# Reading a nanobody interface on a DUF4406 domain-containing protein

The target is a DUF4406 domain-containing protein: MKIYLSGPISGIENYKENFAAAEREAREKLSDWEPEIFNPANIILPKDATHEDYMKICMQKLADCDTIYMLNGWQESRGACREYGYALGRQMAIFHQPKPEKDKTFAERVMDKLKRIYEEDSK

The starting binder is a nanobody (VHH): QVQLVESGGGSVQAGGSLRLSCAASGTISNIYSMGWFRQAPGKEREGVAALDTEFGRTYYADSVKGRFTVSLDNAKNTVYLQMNSLKPEDTALYYCAAGNFEGPGMLVASLYDYWGQGTQVTVSA

Here is the predicted structure of the unmutated complex.
Amino acid sequence: MKIYLSGPISGIENYKENFAAAEREAREKLSDWEPEIFNPANIILPKDATHEDYMKICMQKLADCDTIYMLNGWQESRGACREYGYALGRQMAIFHQPKPEKDKTFAERVMDKLKRIYEEDSK
Amino acid sequence: QVQLVESGGGSVQAGGSLRLSCAASGTISNIYSMGWFRQAPGKEREGVAALDTEFGRTYYADSVKGRFTVSLDNAKNTVYLQMNSLKPEDTALYYCAAGNFEGPGMLVASLYDYWGQGTQVTVSA
């Protein structure tokens, strides 16, 4: 089992901690399959590397994986949304990080609002 | 946490039908898969039927294809198993399960995080 971690990086101060926590969760949950986990937050690039170089490496690794692990907040990340769509098209196994019981994500709150607006307009 | 409550089990004669229900409550935003599993005495728990909650894709064990139908009522957060043309070998304790995953492995019990207590289905010859 080869797992790609997918989630928000841009504009997130503690993204490395988020990805490290997700890596531990995925390794624990899926330990029976002895997973090989690719963590994009740990990529080390030469000083002259571009954002495009980073994205190419991530896409190559994603293409080599059979499983994707979606971090909380992935719906707010354009990159994670693209990776999710890629995983759907390839029929990869998709796992979702558990959400805290007490909190809805920003995306979930927005979707709740949109559903209410749609239901009112349909009346 | 997620709570799952099964109902609809019972005894029928071979060729009969039953409809199982599983109501989900709690942190249901964490549910991406729901499935039915069964365990006969002295046997390992096996996958029967499952679906993903995002796209409604369904998965069936070969032994039940064409006889069983899994479906979801999103408004009630309830999954159903319609069991037709029942056979004595369908006799088992039927469990509802829910998980945080989509795609391959929908009938793999070890991937599911939340489990109901089970409902008995008994099919007489």
């Amino acid at each position: 089992m080869k797992i790609y971690l997918s989630g928000p990086i841009s504009g997130i101060e503690n993204y490395k901690e988020n990805f490290a926590a997700a890596e531990r969760e995925a390794r624990e949950k899926l330990s029976d399959w002895e997973p090989e986990i690719f963590n994009p937050a740990n990529i080390i690039l030469p000083k002259d590397a571009t954002h495009e170089d980073y994205m190419k490496i991530c896409m190559q690794k994603l293409a080599d994986c059979d499983t994707i692990y979606m971090l909380n907040g992935w719906q707010e990340s354009r990159g994670a949304c693209r990776e999710y769509g890629y995983a759907l098209g390839r029929q990869m196994a998709i796992f979702h990080q558990p959400k805290p019981e007490k909190d809805k994500t920003f995306a979930e709150r927005v979707m709740d609002k949109l559903k209410r607006i749609y239901e009112e307009d349909s009346k | 946490q997620v709570q799952l409550v099964e109902s609809g089990g019972g005894s029928v004669q071979a060729g009969g039908s039953l409809r199982l229900s599983c109501a989900a409550s709690g942190t249901i935003s964490n549910i991406y898969s729901m499935g039915w599993f069964r365990q006969a005495p002295g046997k390992e728990r096996e996958g029967v039927a499952a679906l993903d909650t995002e796209f409604g894709r369904t998965y069936y064990a070969d032994s039940v294809k064409g006889r069983f139908t899994v479906s979801l009522d999103n408004a009630k957060n309830t999954v159903y198993l319609q069991m037709n043309s029942l056979k004595p070998e369908d006799t088992a304790l039927y469990y509802c399960a829910a998980g945080n995953f989509e795609g391959p492995g929908m009938l793999v019990a070890s991937l599911y995080d939340y489990w109901g207590q089970g409902t008995q289905v008994t099919v007489s010859a």

Residues are numbered sequentially along each chain, without an antibody numbering scheme. The site centres on a target strand, A93 to H96, flanked by loops and by helices bearing K29, Y84 and L88. The binder's CDR3 runs along this strand, CDR1 meets H96 and the loop after it, and CDR2 touches L88.

All structures and binding outcomes here are computed predictions, not measurements. Each mutant is built from the best design so far and compared with it.

## D113W

What would you expect from D113W in the binder's CDR3?

Result: Expect stronger binding, probably. The aspartate forms a salt bridge with target K29, whereas tryptophan lies against target K29, L30, Y69, F95 and P98. Covering this largely nonpolar patch seems worth more than the charge pair. Binder V108 and S110 also reach target W33, while binder F55 leaves target L88. D113W is carried forward.

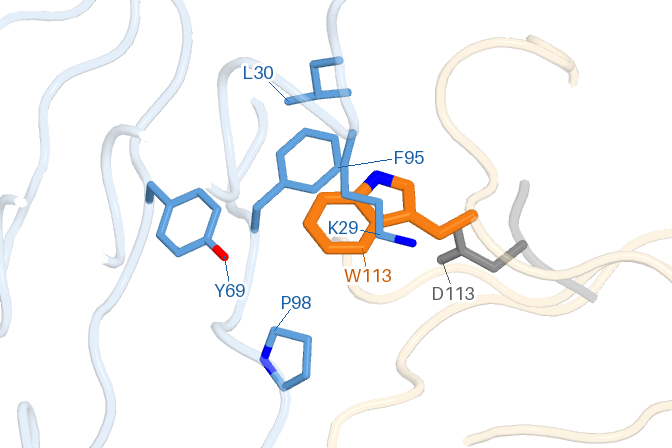
D113W, with the old side chain in gray, the new one in orange, and target K29, L30, Y69, F95 and P98 in blue. Here and below, any dashes link polar atoms that lie close in one sampled model; some don't hold up in repeat predictions, and the text doesn't count them.

## Y32G and F101V

Would Y32G in CDR1, together with F101V in CDR3, be a step backward?

Result: Yes, predicted binding worsens sharply. Glycine gives up the tyrosine's contact with target H96, and valine only grazes target I94 and F95, where phenylalanine rested against F95. The binder also settles differently. Losing aromatic surface is a plausible cause, but the blame cannot be divided between the replacements.

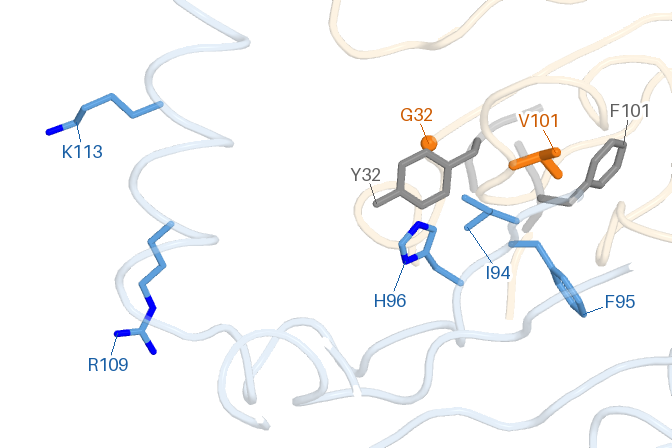
Y32G and F101V with target I94, F95 and H96.

## N100L

Does N100L in CDR3 reduce affinity?

Result: No, predicted affinity seems steady. Leucine keeps the backbone-to-backbone hydrogen bond with target H96 and trades the asparagine's additional bond to that backbone for packing against target H96 and P98. The exchange appears even, and N100 stays.

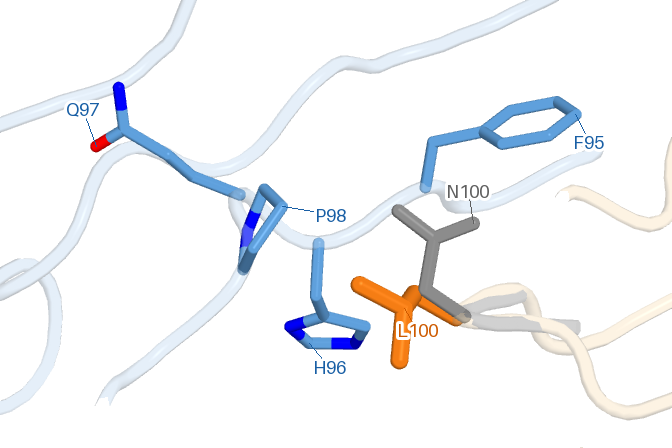
N100L with target F95, H96, Q97 and P98.

## L111R

Is the CDR3 mutant L111R going to bind worse?

Result: Yes, far worse in the model. Leucine nestles against target W33 and F95, while arginine keeps only F95. A long, charged side chain probably suits this aromatic corner less well than a compact, nonpolar one.

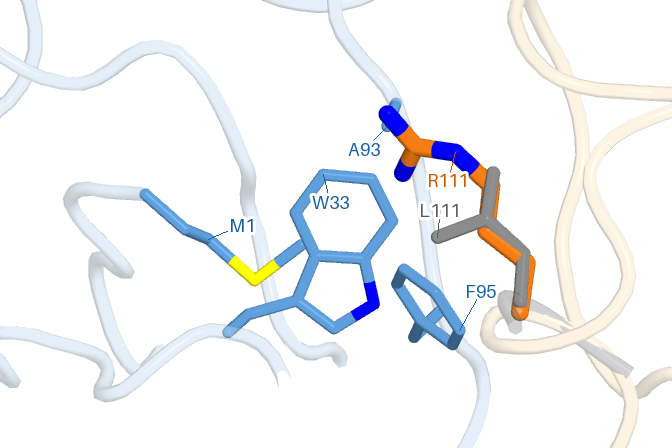
L111R with target M1, W33, A93 and F95.

## Y32S

How should Y32S in CDR1 compare with the best design so far?

Result: Predicted binding is greatly impaired. Tyrosine leans on target H96, but with serine the model cannot place the binder reliably, so there are no new contacts to read. The small side chain may leave too little support there.

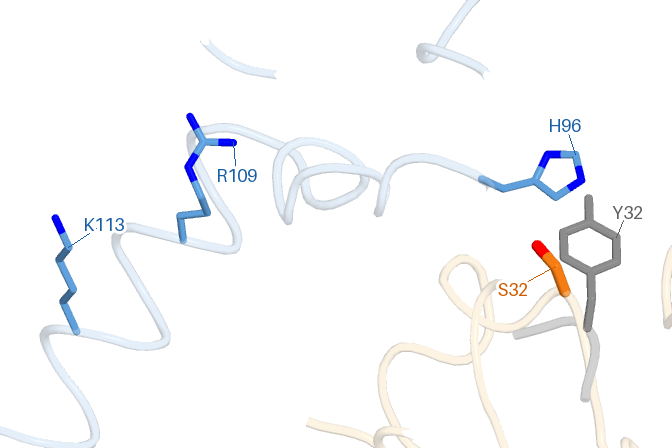
Y32S with target H96, R109 and K113.

## Y114T

Does the CDR3 mutant Y114T retain less affinity?

Result: Yes, it is predicted to retain far less. Tyrosine only brushes target P98, and threonine makes no lasting contact. Binder W113 loses target Y69, although binder F55 regains target L88. So faint a direct contact hardly explains the drop; the tyrosine may instead help shape CDR3.

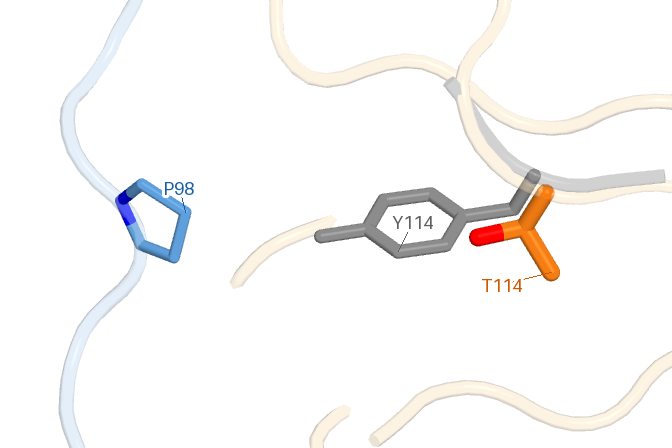
Y114T with target P98.

## E102Y

What would you expect from E102Y in CDR3?

Result: Expect stronger binding, probably. Like glutamate, tyrosine hydrogen-bonds to target Y84 and H96, lies against H96 and pairs its backbone with target I94. It also packs against I94, and binder F55 returns to target L88. The ring seems to add nonpolar contact without sacrificing the polar bonds. E102Y is carried forward alongside D113W.

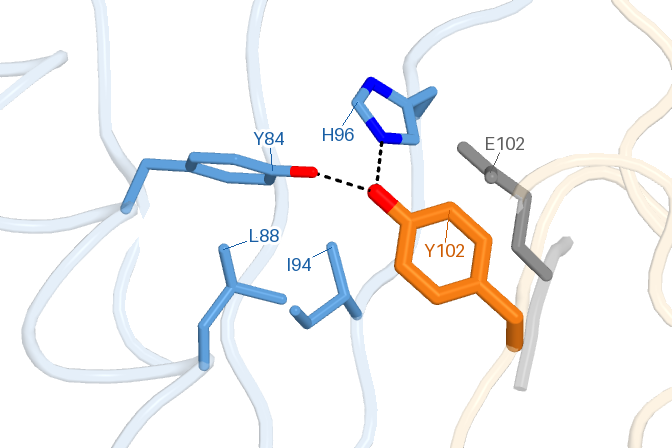
E102Y with target Y84, L88, I94 and H96.

## F101Y and Y114N

Would F101Y and Y114N, both in CDR3, be a step backward?

Result: Yes, a large one for predicted binding. Position 101 still rests on target F95, while position 114 loses its light touch on target P98. Binder T27, I28 and S29 also lose contacts with target E101, P98 and K99, respectively. Y114T makes Y114N a suspect, but the added hydroxyl at 101 may contribute too.

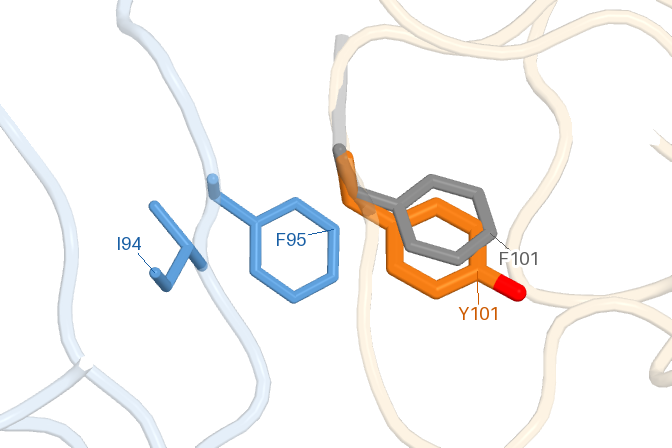
F101Y with target I94 and F95.

## Y102M and P104H

Do Y102M and P104H in CDR3 reduce affinity?

Result: Yes, predicted affinity decreases. Methionine touches target Y84 and I94 and keeps the backbone pairing, but lacks the tyrosine's hydrogen bonds to target Y84 and H96. Histidine retains the proline's contacts with target M92 and A93 and adds a backbone bond to M92. CDR1 contacts also fall away. The lost polar bonds may matter, though neither replacement is tested alone.

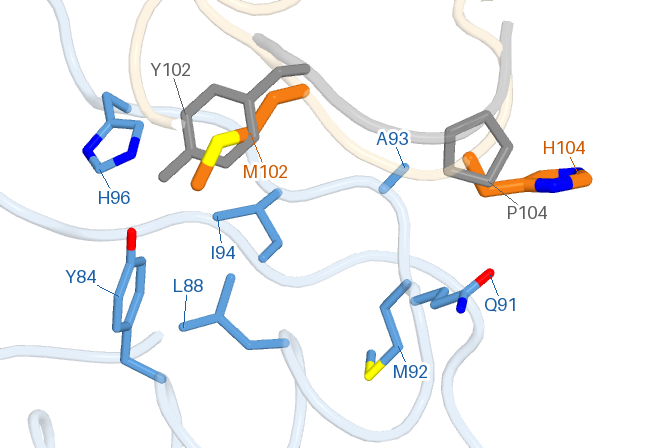
Y102M and P104H with target Y84, M92, A93, I94 and H96.

## Y32S alongside Y102

Is Y32S in CDR1 going to bind worse now that the binder carries Y102?

Result: Yes, far worse in the model. Serine scarcely reaches target H96, which tyrosine lies against, and binder T27, I28 and S29 lose contacts with the target loop beyond. The result now holds in two backgrounds, suggesting that the ring helps seat CDR1.

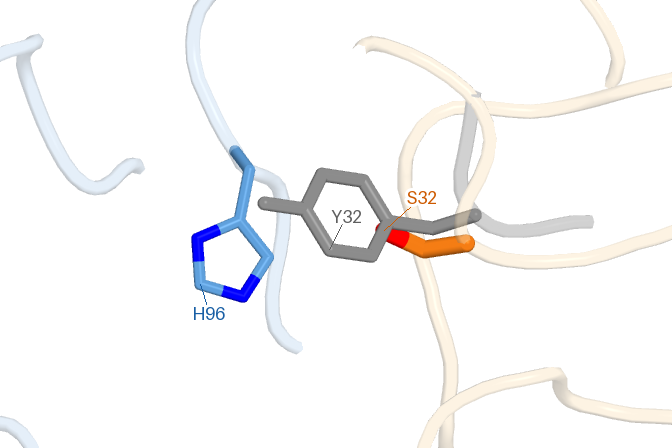
Y32S with target H96.

## F101P and Y102L

How should F101P with Y102L, both in CDR3, compare with the best design so far?

Result: Predicted binding is greatly impaired. The original residues engage target Y84, I94, F95 and H96, but the mutant has no trustworthy placement. Proline restricts the backbone and leucine's side chain cannot hydrogen-bond, so either could disturb this stretch.

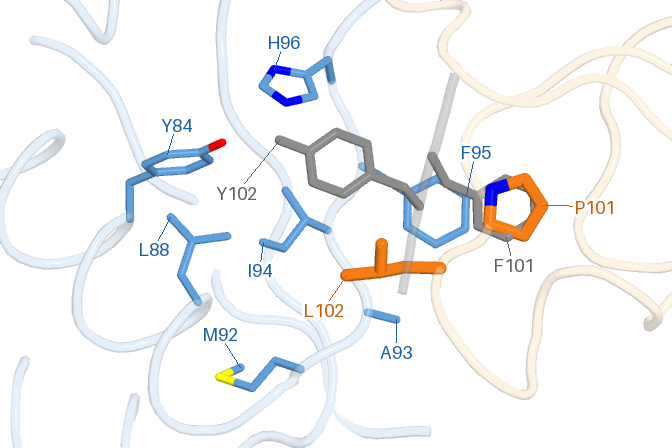
F101P and Y102L laid onto the earlier design's pose, with target Y84, I94, F95 and H96.

## F55L

Does the CDR2 mutant F55L retain less affinity?

Result: Yes, it is predicted to retain less. Phenylalanine reaches target L88, whereas leucine makes no stable contact, presumably because it is shorter. A new contact between binder N100 and target P98 does not appear to compensate.

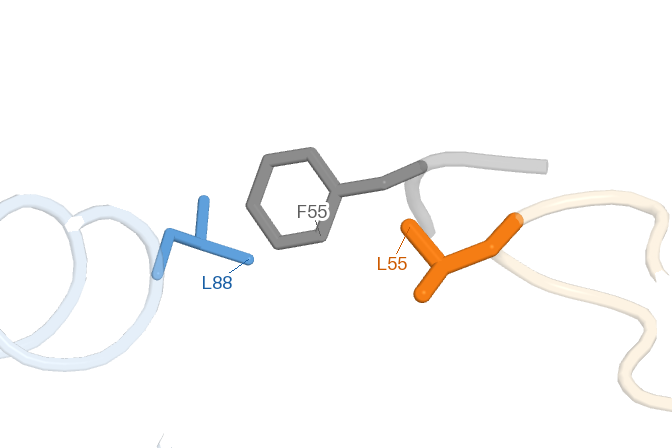
F55L with target L88.

## P104F and V108P

What would you expect from P104F and V108P in CDR3?

Result: Expect much weaker binding, likely. Beforehand, the proline sits against target M92 and A93, and the valine against target W33. Afterwards the model finds no convincing arrangement. Removing one proline and adding another could reshape the loop, but their effects cannot be separated.

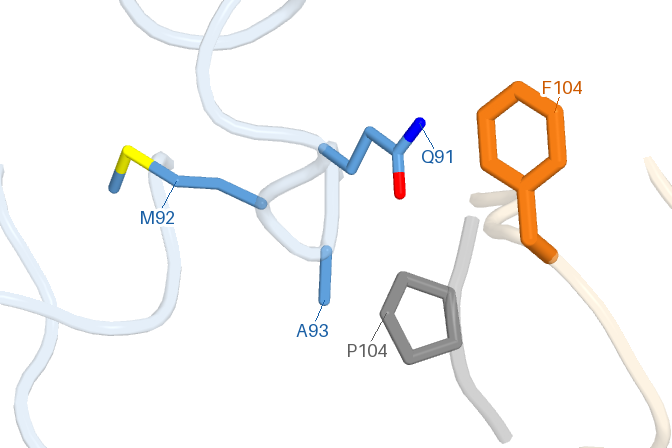
P104F laid onto the earlier design's pose, with target Q91, M92 and A93.

## N100G

Would N100G in CDR3 be a step backward?

Result: Yes, predicted binding worsens. The backbone hydrogen bond with target H96 survives, so the contacts offer no explanation. Since leucine is tolerated here, glycine's extra flexibility or lack of bulk is a likelier cause than the loss of the side-chain amide.

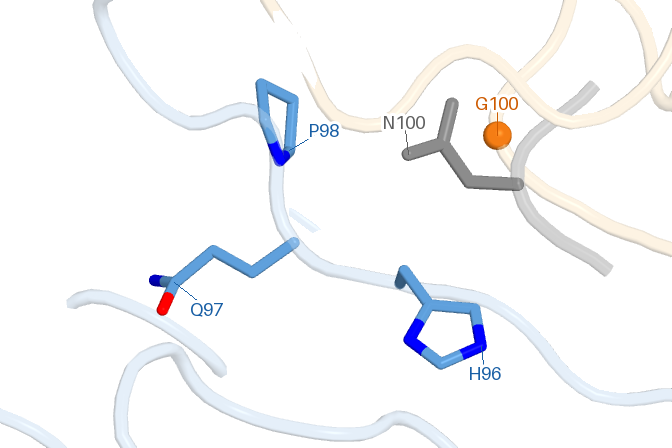
N100G with target H96, Q97 and P98.

## I28T and V108T

Do I28T in CDR1 and V108T in CDR3 reduce affinity?

Result: No, predicted affinity increases. T28 gives up the isoleucine's contact with target P98, while T108, similar in shape to valine, stays against target W33. The binder repositions, and its T27 and S29 lose hydrogen bonds to target E101 and K99. These losses do not explain the gain, and neither replacement can be credited alone. Both are carried forward.

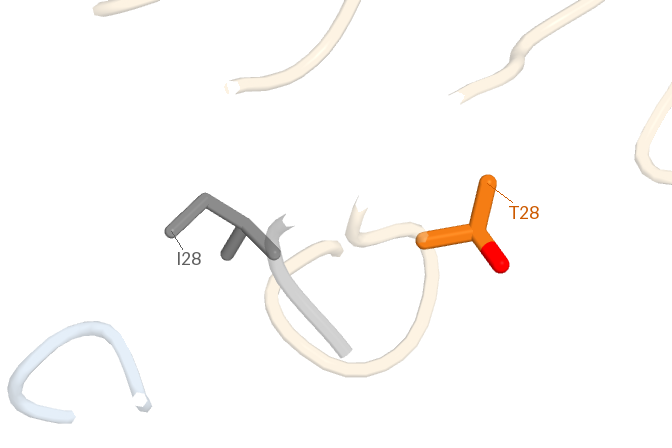
I28T, with the old binder laid onto the new pose and no target residue near enough to draw.

## N30M

Is the CDR1 mutant N30M going to bind worse?

Result: Yes, worse in the model. Both side chains touch target P98, but only asparagine hydrogen-bonds to the backbone of target K99. That stretch of backbone seems to prefer a polar partner.

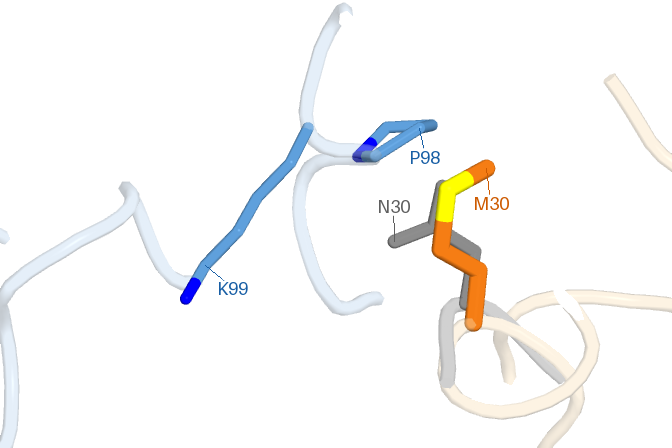
N30M with target P98 and K99.

## L111I

How should L111I in CDR3 compare with the best design so far?

Result: Predicted binding is greatly impaired. Isoleucine touches target W33 and F95 just as leucine does, so the contacts leave the drop unexplained. Branching nearer the backbone may spoil the fit. Together with L111R, this suggests that shape matters here as well as nonpolar character.

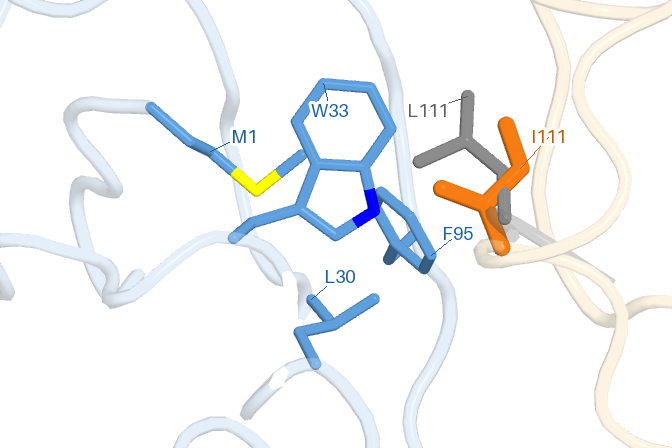
L111I with target M1, L30, W33 and F95.

## Y32M

Does the CDR1 mutant Y32M retain less affinity?

Result: Yes, it is predicted to retain less. Methionine keeps the contact with target H96 and costs less than serine did in earlier backgrounds. Bulk probably helps, with a flat ring fitting the histidine better than a flexible chain.

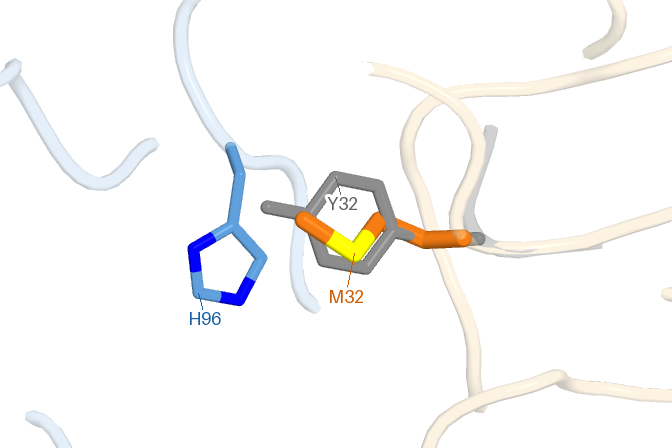
Y32M with target H96.

## The resulting design

The best design overall carries I28T, E102Y, V108T and D113W. It is predicted to bind far better than the starting nanobody, and its interface is modelled with confidence.

Its sequence is: QVQLVESGGGSVQAGGSLRLSCAASGTTSNIYSMGWFRQAPGKEREGVAALDTEFGRTYYADSVKGRFTVSLDNAKNTVYLQMNSLKPEDTALYYCAAGNFYGPGMLTASLYWYWGQGTQVTVSA

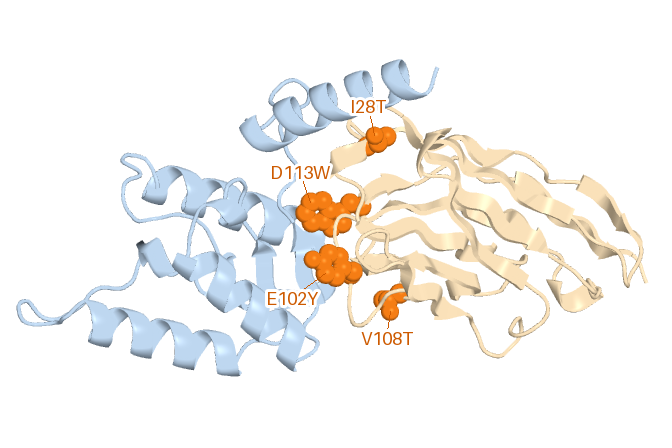
The final complex, with the target in pale blue, the binder in pale orange and the side chains that differ from the start as orange spheres.

## What this target wants

The predictions favor a CDR3 whose backbone bonds to target H96 and I94 through positions 100 and 102. Binder position 100 accepts asparagine or leucine. At 102, tyrosine supplies both packing and hydrogen bonds to target Y84 and H96. At 113, tryptophan across the patch around target K29, Y69, F95 and P98 is preferred to a salt bridge, and at 111, leucine suits target W33 and F95.

Around this core, the predictions favor keeping binder Y32 against target H96, N30 bonded to the target's K99 backbone, F55 reaching target L88, and Y114, perhaps as loop support. Binder F101 and P104 are sensible to keep, and T28 and T108 belong to the best design, but these positions are only ever changed in pairs.

The modelled losses argue against shrinking the binder's aromatics at 32, 55 and 114, and against methionine at 30, glycine at 100, and arginine or isoleucine at 111.